# A minibinder against a cyanobacterial DUF4326 domain

A tyrosine projects from a helix of the target, a DUF4326 domain-containing protein from Cyanophyceae, and its ring offers a binder both a broad nonpolar face and a hydroxyl. This study followed a 74-residue minibinder through successive mutations around that site. All structures and binding effects were predicted by computation, and none was measured in a laboratory.

Target sequence: MMKVLNGYVSGFGQEVGIYIGRAGKGKAGSVLANPFHIGKDGNRSEVIAKYRVWLWKKMQEKDPQVLTELRRIHAEQANVICFCSPQPCHGDVVLKAAKWLAEQ

Starting binder: SNNEELSEEYAEVIATIVKALKKFVRANKKKSPATLRREGKRLARRMLRELGVATPALVAYMAGLADQIVEMLS

Modelled complex:
Amino acid sequence: MMKVLNGYVSGFGQEVGIYIGRAGKGKAGSVLANPFHIGKDGNRSEVIAKYRVWLWKKMQEKDPQVLTELRRIHAEQANVICFCSPQPCHGDVVLKAAKWLAEQ
Amino acid sequence: SNNEELSEEYAEVIATIVKALKKFVRANKKKSPATLRREGKRLARRMLRELGVATPALVAYMAGLADQIVEMLS
Repeated sequence: MMKVLNGYVSGFGQEVGIYIGRAGKGKAGSVLANPFHIGKDGNRSEVIAKYRVWLWKKMQEKDPQVLTELRRIHAEQANVICFCSPQPCHGDVVLKAAKWLAEQ
Repeated sequence: SNNEELSEEYAEVIATIVKALKKFVRANKKKSPATLRREGKRLARRMLRELGVATPALVAYMAGLADQIVEMLS
């Protein structure tokens, strides 16, 4: 129901949600993966702010893979899966963006 | 994020503890969510200590997972 779930908790599966993390653990990376790292790119709040700007830019550029994934998340009312949750993370930004895009 | 690094480094430990947490919550559904969260966090911390990897970062990560498991299963 459009929540951010940790991949260990969900157990992974398409019926559970859509993966939005980086490549690893036998998973291909998502086009929605956060390219910014806590420490290198700032603290948690700063990294999330950078991701928000980055994602908005992708949407303005009409990046076809990004738009397709955001629309799929909303159309399926999918949860999104990462390994940073439940701490605040890019997944919160993804869900807001998916909802916003659907209202356009 | 730092959680993604923890999740990669301690994958087997995390998976083992998650399995134990799910079993615990399923066996104790009559307990309140607050009790399940408190006891689940205690179980996770004890297992991390027994494995010699109970750093503050990993304890916090597992505590968050325990909370999600309770929310999902109770």

Initially, the binder's first helix laid I14, A15 and V18 against the tyrosine, target Y8. Its third helix brought L65, Q68, I69 and M72 around target V9, while its N-terminal residues reached toward target R22, C84 and Q87. Each candidate was made from, and compared with, the best design so far, termed the reference.

## The third helix beside target V9

The M72N variant, modelled in complex with the target, was seemingly a weaker binder. Methionine in the third helix had rested against target V9, which the shorter, polar asparagine only grazed, and binder E71 lost its salt bridge to target K3. An amide was probably a poor partner for this nonpolar surface. The starting design remained the reference.

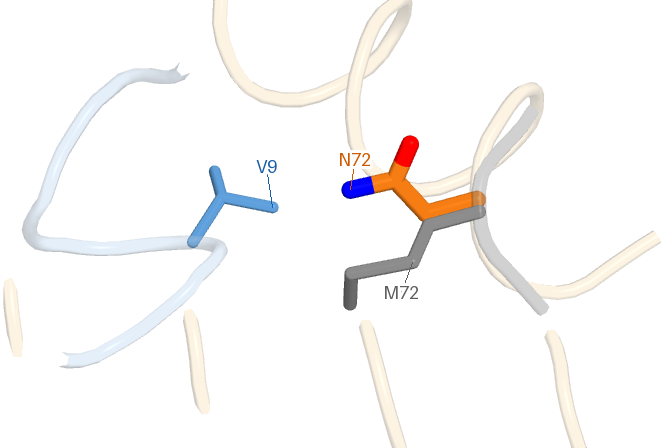
M72N beside target V9, with the old side chain in gray, the new one in orange and target residues in blue. Each close-up shows one of several predicted models, with close polar atoms joined by dashes; a bond that most other predictions lack is treated as absent in the text.

For K30G/A66V/I69T, the computation gave tighter binding. Neither loop position 30 nor third-helix position 66 touched the target steadily, before or after, and T69 retained little of the isoleucine's contact with target V9. Elsewhere, binder N3 gained a hydrogen bond to target R44, binder K22 settled against target V9, and binder Q68 met target L5. The benefit may have been indirect and could not be assigned to one mutation. This candidate became the reference.

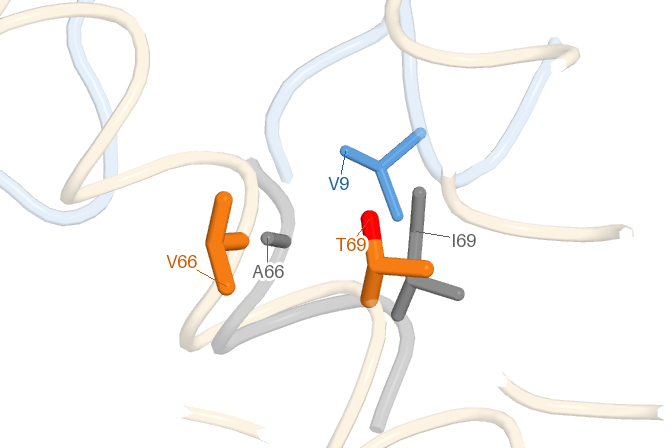
I69T and A66V, shown with target V9.

## The start of the first helix

Under S7F, predicted affinity stayed about level. Serine had made backbone hydrogen bonds with target Y8 and K25 and lain against target F83, whereas phenylalanine found no steady partner. Binder N3 also lost its bond to the target C84 backbone. New contact between binder A11 and target Y8 may have compensated, but the mutation was not kept.

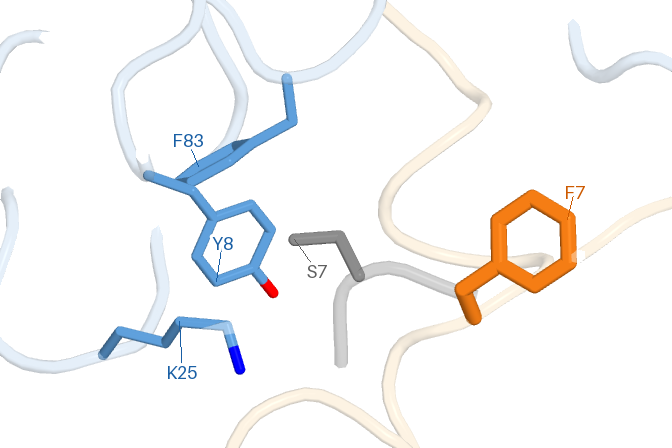
S7F with target Y8, K25 and F83.

E4M yielded a binder predicted to grip less firmly than the reference. Methionine still lay along target R22, as glutamate had, but could not form the salt bridge. With no other contact changing, the result suggested that the negative charge mattered. E4 was retained.

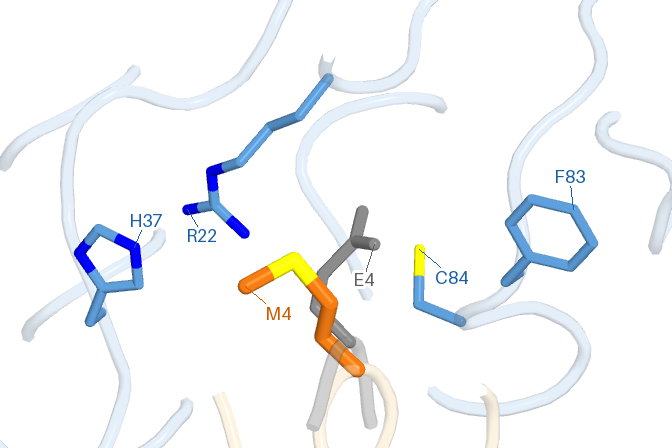
E4M among target R22, H37, F83 and C84.

## Around target N6, Y8 and V9

The modelled V18S/A60S/L65D variant appeared to be a far weaker binder and had no reliable placement on the target. In the reference, binder V18 met target Y8, binder L65 covered target N6 and V9, and binder A60 only brushed target Q87. Putting a hydroxyl and a charge into the nonpolar center was a plausible cause, although the mutations were not separated. The candidate was discarded.

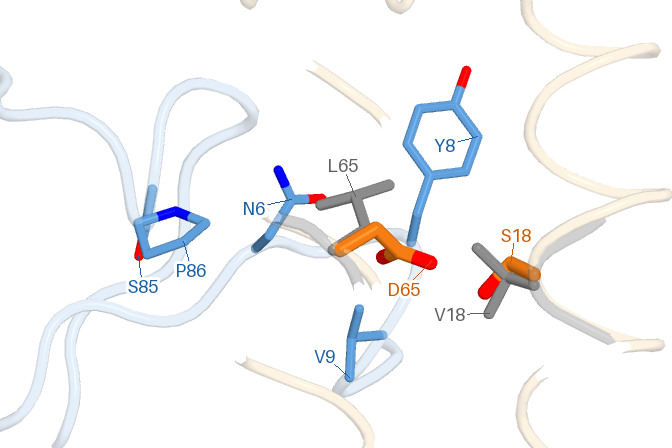
L65D and V18S, laid onto the earlier design's pose, with target N6, Y8, V9, S85 and P86.

Binding computed for N3Q/I14F was essentially unaltered. In the N-terminal loop, glutamine kept the contact with target C84 and the hydrogen bond to target Q87, but lost asparagine's bonds to target R44 and the C84 backbone. Phenylalanine met target Y8 as isoleucine had. Binder A11 gained contact with that ring, while binder K22 eased away from target V9. Gains and losses may have cancelled, and the reference stood.

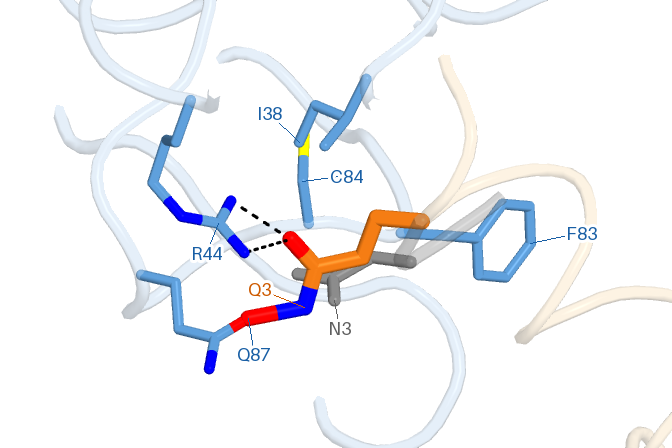
N3Q with target I38, R44, F83, C84 and Q87.

Under K22T, predicted affinity fell sharply. The first-helix lysine had lain against target V9 and donated a hydrogen bond to its backbone. Threonine did neither and merely skimmed target F12, and binder N3 lost its bond to target R44. The position seemed to need lysine's reach and terminal amine, so K22 was kept.

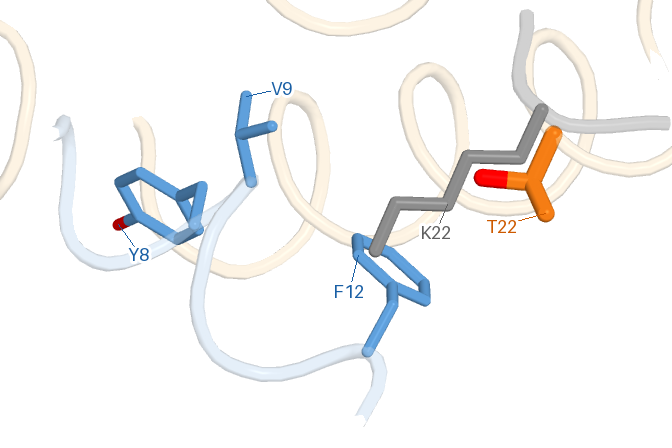
K22T near target Y8, V9 and F12.

## The third helix along the target strand

Y61S/M72L yielded a binder expected to hold the target far less firmly, and its complex could not be modelled with confidence. Binder Y61 had hydrogen-bonded to target N6 and the target F83 backbone, a span that serine was probably too short to cover. Leucine preserved the nonpolar character of M72, beside target V9. The pair was rejected.

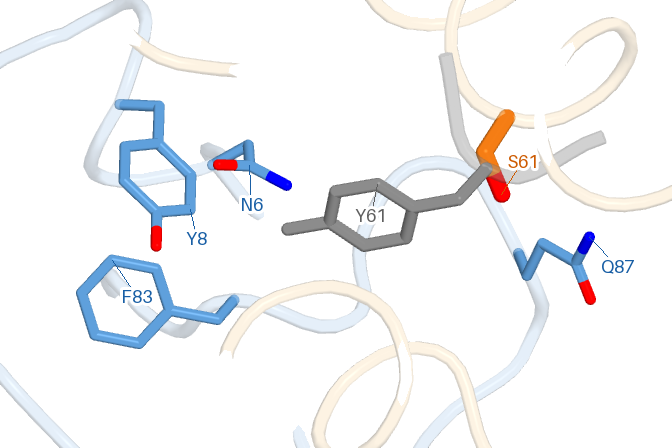
Y61S with target N6, Y8, F83 and Q87.

In the model, N2I/E4M/Q68Y was seemingly a much weaker binder, with no dependable binding position. Binder N2 had touched target I38, while binder Q68 had fitted against target L5 and V9 and hydrogen-bonded to the N6 backbone and S85. E4M alone had cost less, so the other mutations probably added to the damage, perhaps because a rigid ring could not reproduce glutamine's bonds. None was adopted.

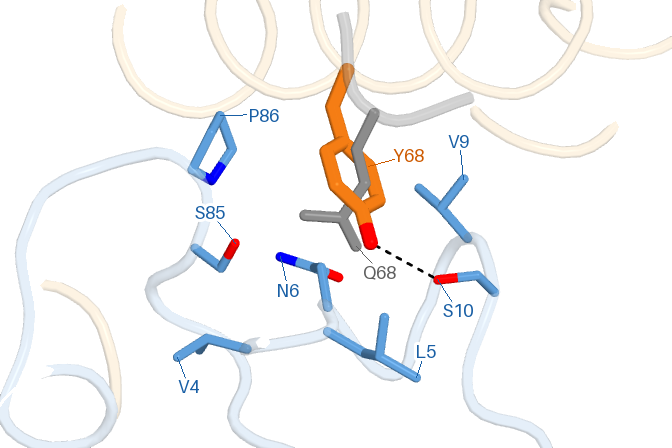
Q68Y among target V4, L5, N6, V9, S10, S85 and P86.

The computation for E8D/Q68E indicated weaker binding. Binder D8, in the first helix, formed a salt bridge with target K25, which glutamate had scarcely reached, and E68 preserved glutamine's contacts. Binder N3, however, lost its hydrogen bonds to target R44 and Q87. The local contacts did not explain the decline, though holding a carboxylate against a partly nonpolar surface may have been costly. The reference was unchanged.

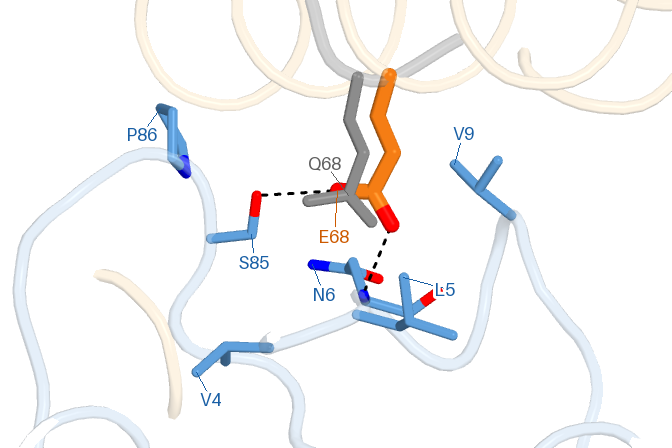
Q68E with target V4, L5, N6, V9, S85 and P86.

Under M72L alone, predicted affinity moved upward. Leucine rested on target L5, where methionine had met target V9, and binder Q68 gained a hydrogen bond to the target V4 backbone. Together with M72N, this suggested a preference for a nonpolar side chain, with leucine's branched shape suiting the strand. It also implicated Y61S in the earlier paired loss. M72L was carried into the new reference.

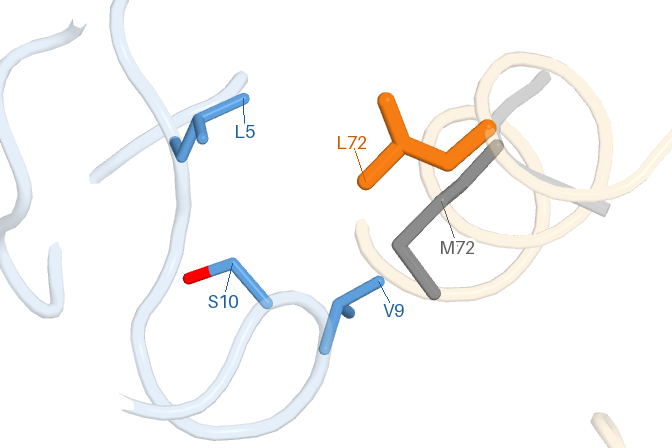
M72L with target L5, V9 and S10.

E4H/Q68T/E71L yielded a binder predicted to grip far less firmly. Binder H4 touched target R22 without a salt bridge, and binder L71 lost glutamate's pairing with target K3. The short T68 kept contact with target V9 but gave up target L5 and the hydrogen bonds to target V4, N6 and S85. Binder L72 also left target L5. Polar anchoring had probably weakened at both ends of the interface, and the candidate was set aside.

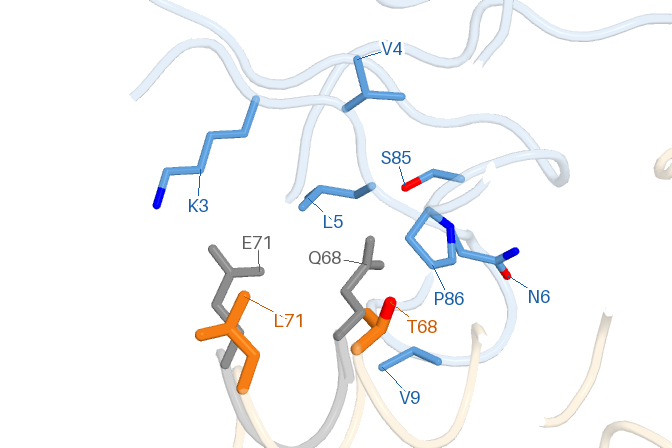
Q68T and E71L with target K3, V4, L5, N6, V9, S85 and P86.

## The first helix between target R22 and Y8

The E4D/I14S variant, modelled with the target, appeared to bind more weakly. Binder D4 made no steady contact in place of the bridge to target R22, and binder S14 still touched target Y8 but offered less nonpolar surface. Binder E5 gained a salt bridge to target R44, while binder N3 lost its bonds to target C84 and Q87. Either mutation could have driven this rearrangement, and neither was kept.

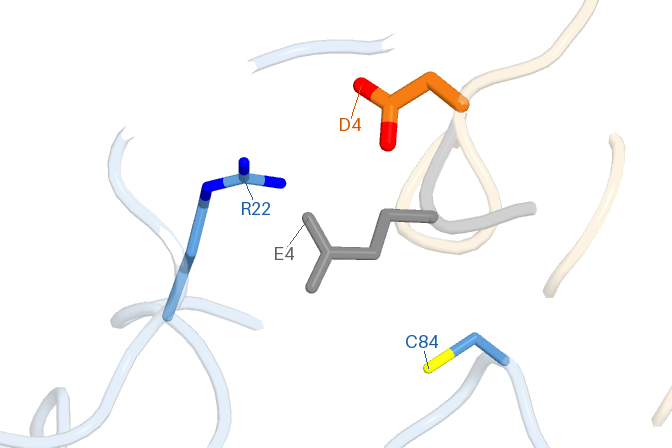
E4D with target R22 and C84.

Much weaker binding was computed for E4K/I14V/L65I. Binder K4 lost the contact with target R22 and only grazed target I38, as might be expected of a positive charge beside arginine. Binder V14 still met target Y8, and binder I65 still met target N6 and V9, though binder L72 lost target L5. Charge reversal was the likeliest cause, but altered packing could have contributed. The reference stood.

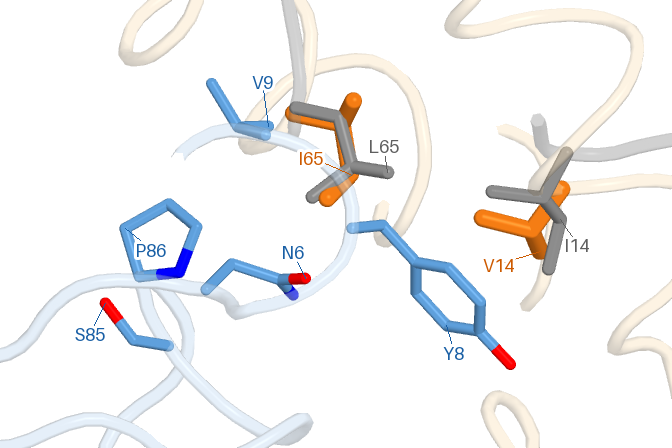
L65I and I14V with target N6, Y8, V9, S85 and P86.

Under E4D/V18Y, modelled affinity dropped steeply. Aspartate kept the salt bridge to target R22, and binder Y18 reached target V9 as well as Y8, but the binder shifted. Its K22, V25 and R26 came against target F12, and binder K22 lost its hold on target V9, as it had in K22T. The larger ring may have displaced the helix. The candidate was not retained.

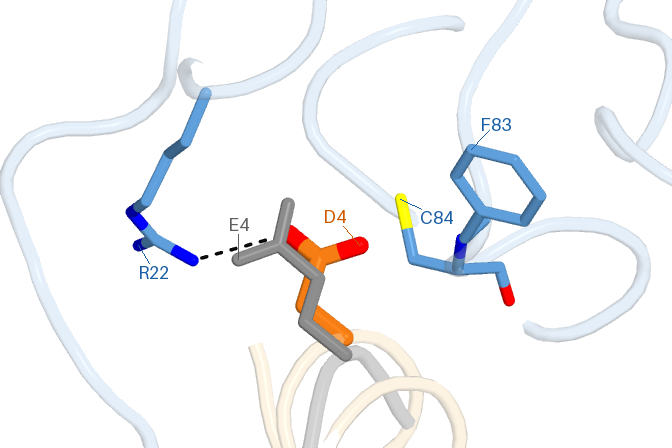
E4D with target R22, F83 and C84.

E4D/A11D yielded a binder predicted to grip more firmly than the reference. Binder D4 kept both the packing and the salt bridge with target R22. Alanine had hardly reached target Y8, whereas binder D11 hydrogen-bonded to it and lay against both Y8 and target K25. Binder S7 and L65 also closed on target Y8, and binder V18 on target V9, although binder Q68 lost its bond to target V4. An acid plausibly suited the neighboring hydroxyl and lysine, but A11D was never tested alone. Both mutations entered the reference.

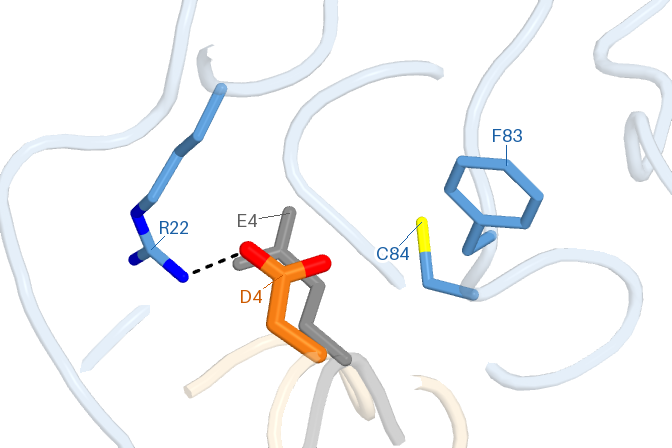
E4D shown against target R22, F83 and C84.

The modelled D11S/I14S/G64N variant was seemingly a far weaker binder, and its placement was uncertain. It removed the carboxylate beside target Y8 and K25, reduced the nonpolar cover of Y8, and added a side chain where third-helix glycine had just brushed target P86. Lost contacts and crowding were both possible causes. The candidate was discarded.

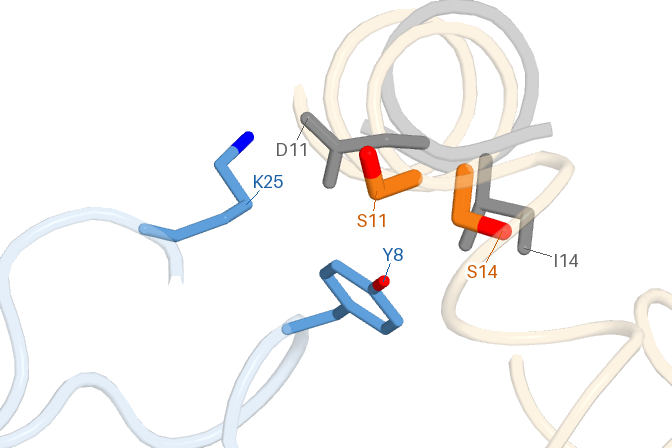
D11S and I14S with target Y8 and K25.

## The interface as a whole

The best design carried E4D/A11D/K30G/A66V/I69T/M72L. It was predicted to bind far better than the starting design, with a confidently modelled interface.

Final binder: SNNDELSEEYDEVIATIVKALKKFVRANKGKSPATLRREGKRLARRMLRELGVATPALVAYMAGLVDQTVELLS

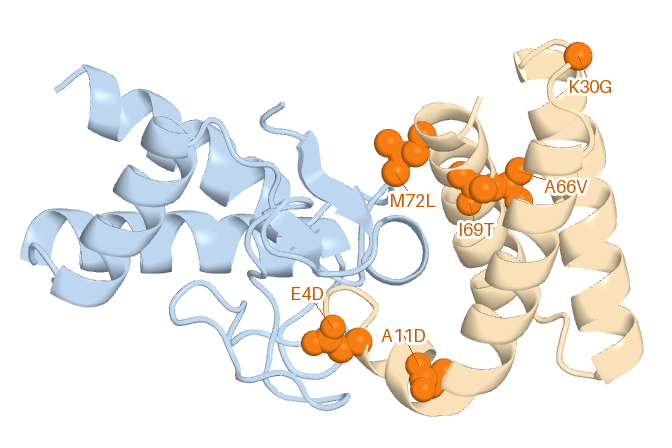
The final complex, with the target in pale blue, the binder in pale orange and side chains that differ from the start as orange spheres.

The predictions favored a nonpolar center over target Y8 and V9, supplied by binder I14, A15, V18 and L65, with L72 extending it to target L5. Around that center they favored polar side chains with sufficient reach: binder K22 to the target V9 backbone, Y61 to target N6 and the F83 backbone, and Q68 to the target N6 backbone and S85. Acids were favored near the target's basic residues, at binder position 4 for R22, position 11 for K25 and the Y8 hydroxyl, and, less certainly, position 71 for K3. Binder positions 3, 7 and 14 accepted certain larger residues without net benefit.

The predictions disfavored removing the acid at binder position 4, shortening position 22 or placing a small amide at 72. Evidence from combined mutations also argued against shortening 61, replacing glutamine at 68, adding bulk at 18 or 64, and introducing polar residues at 14, 18 or 65.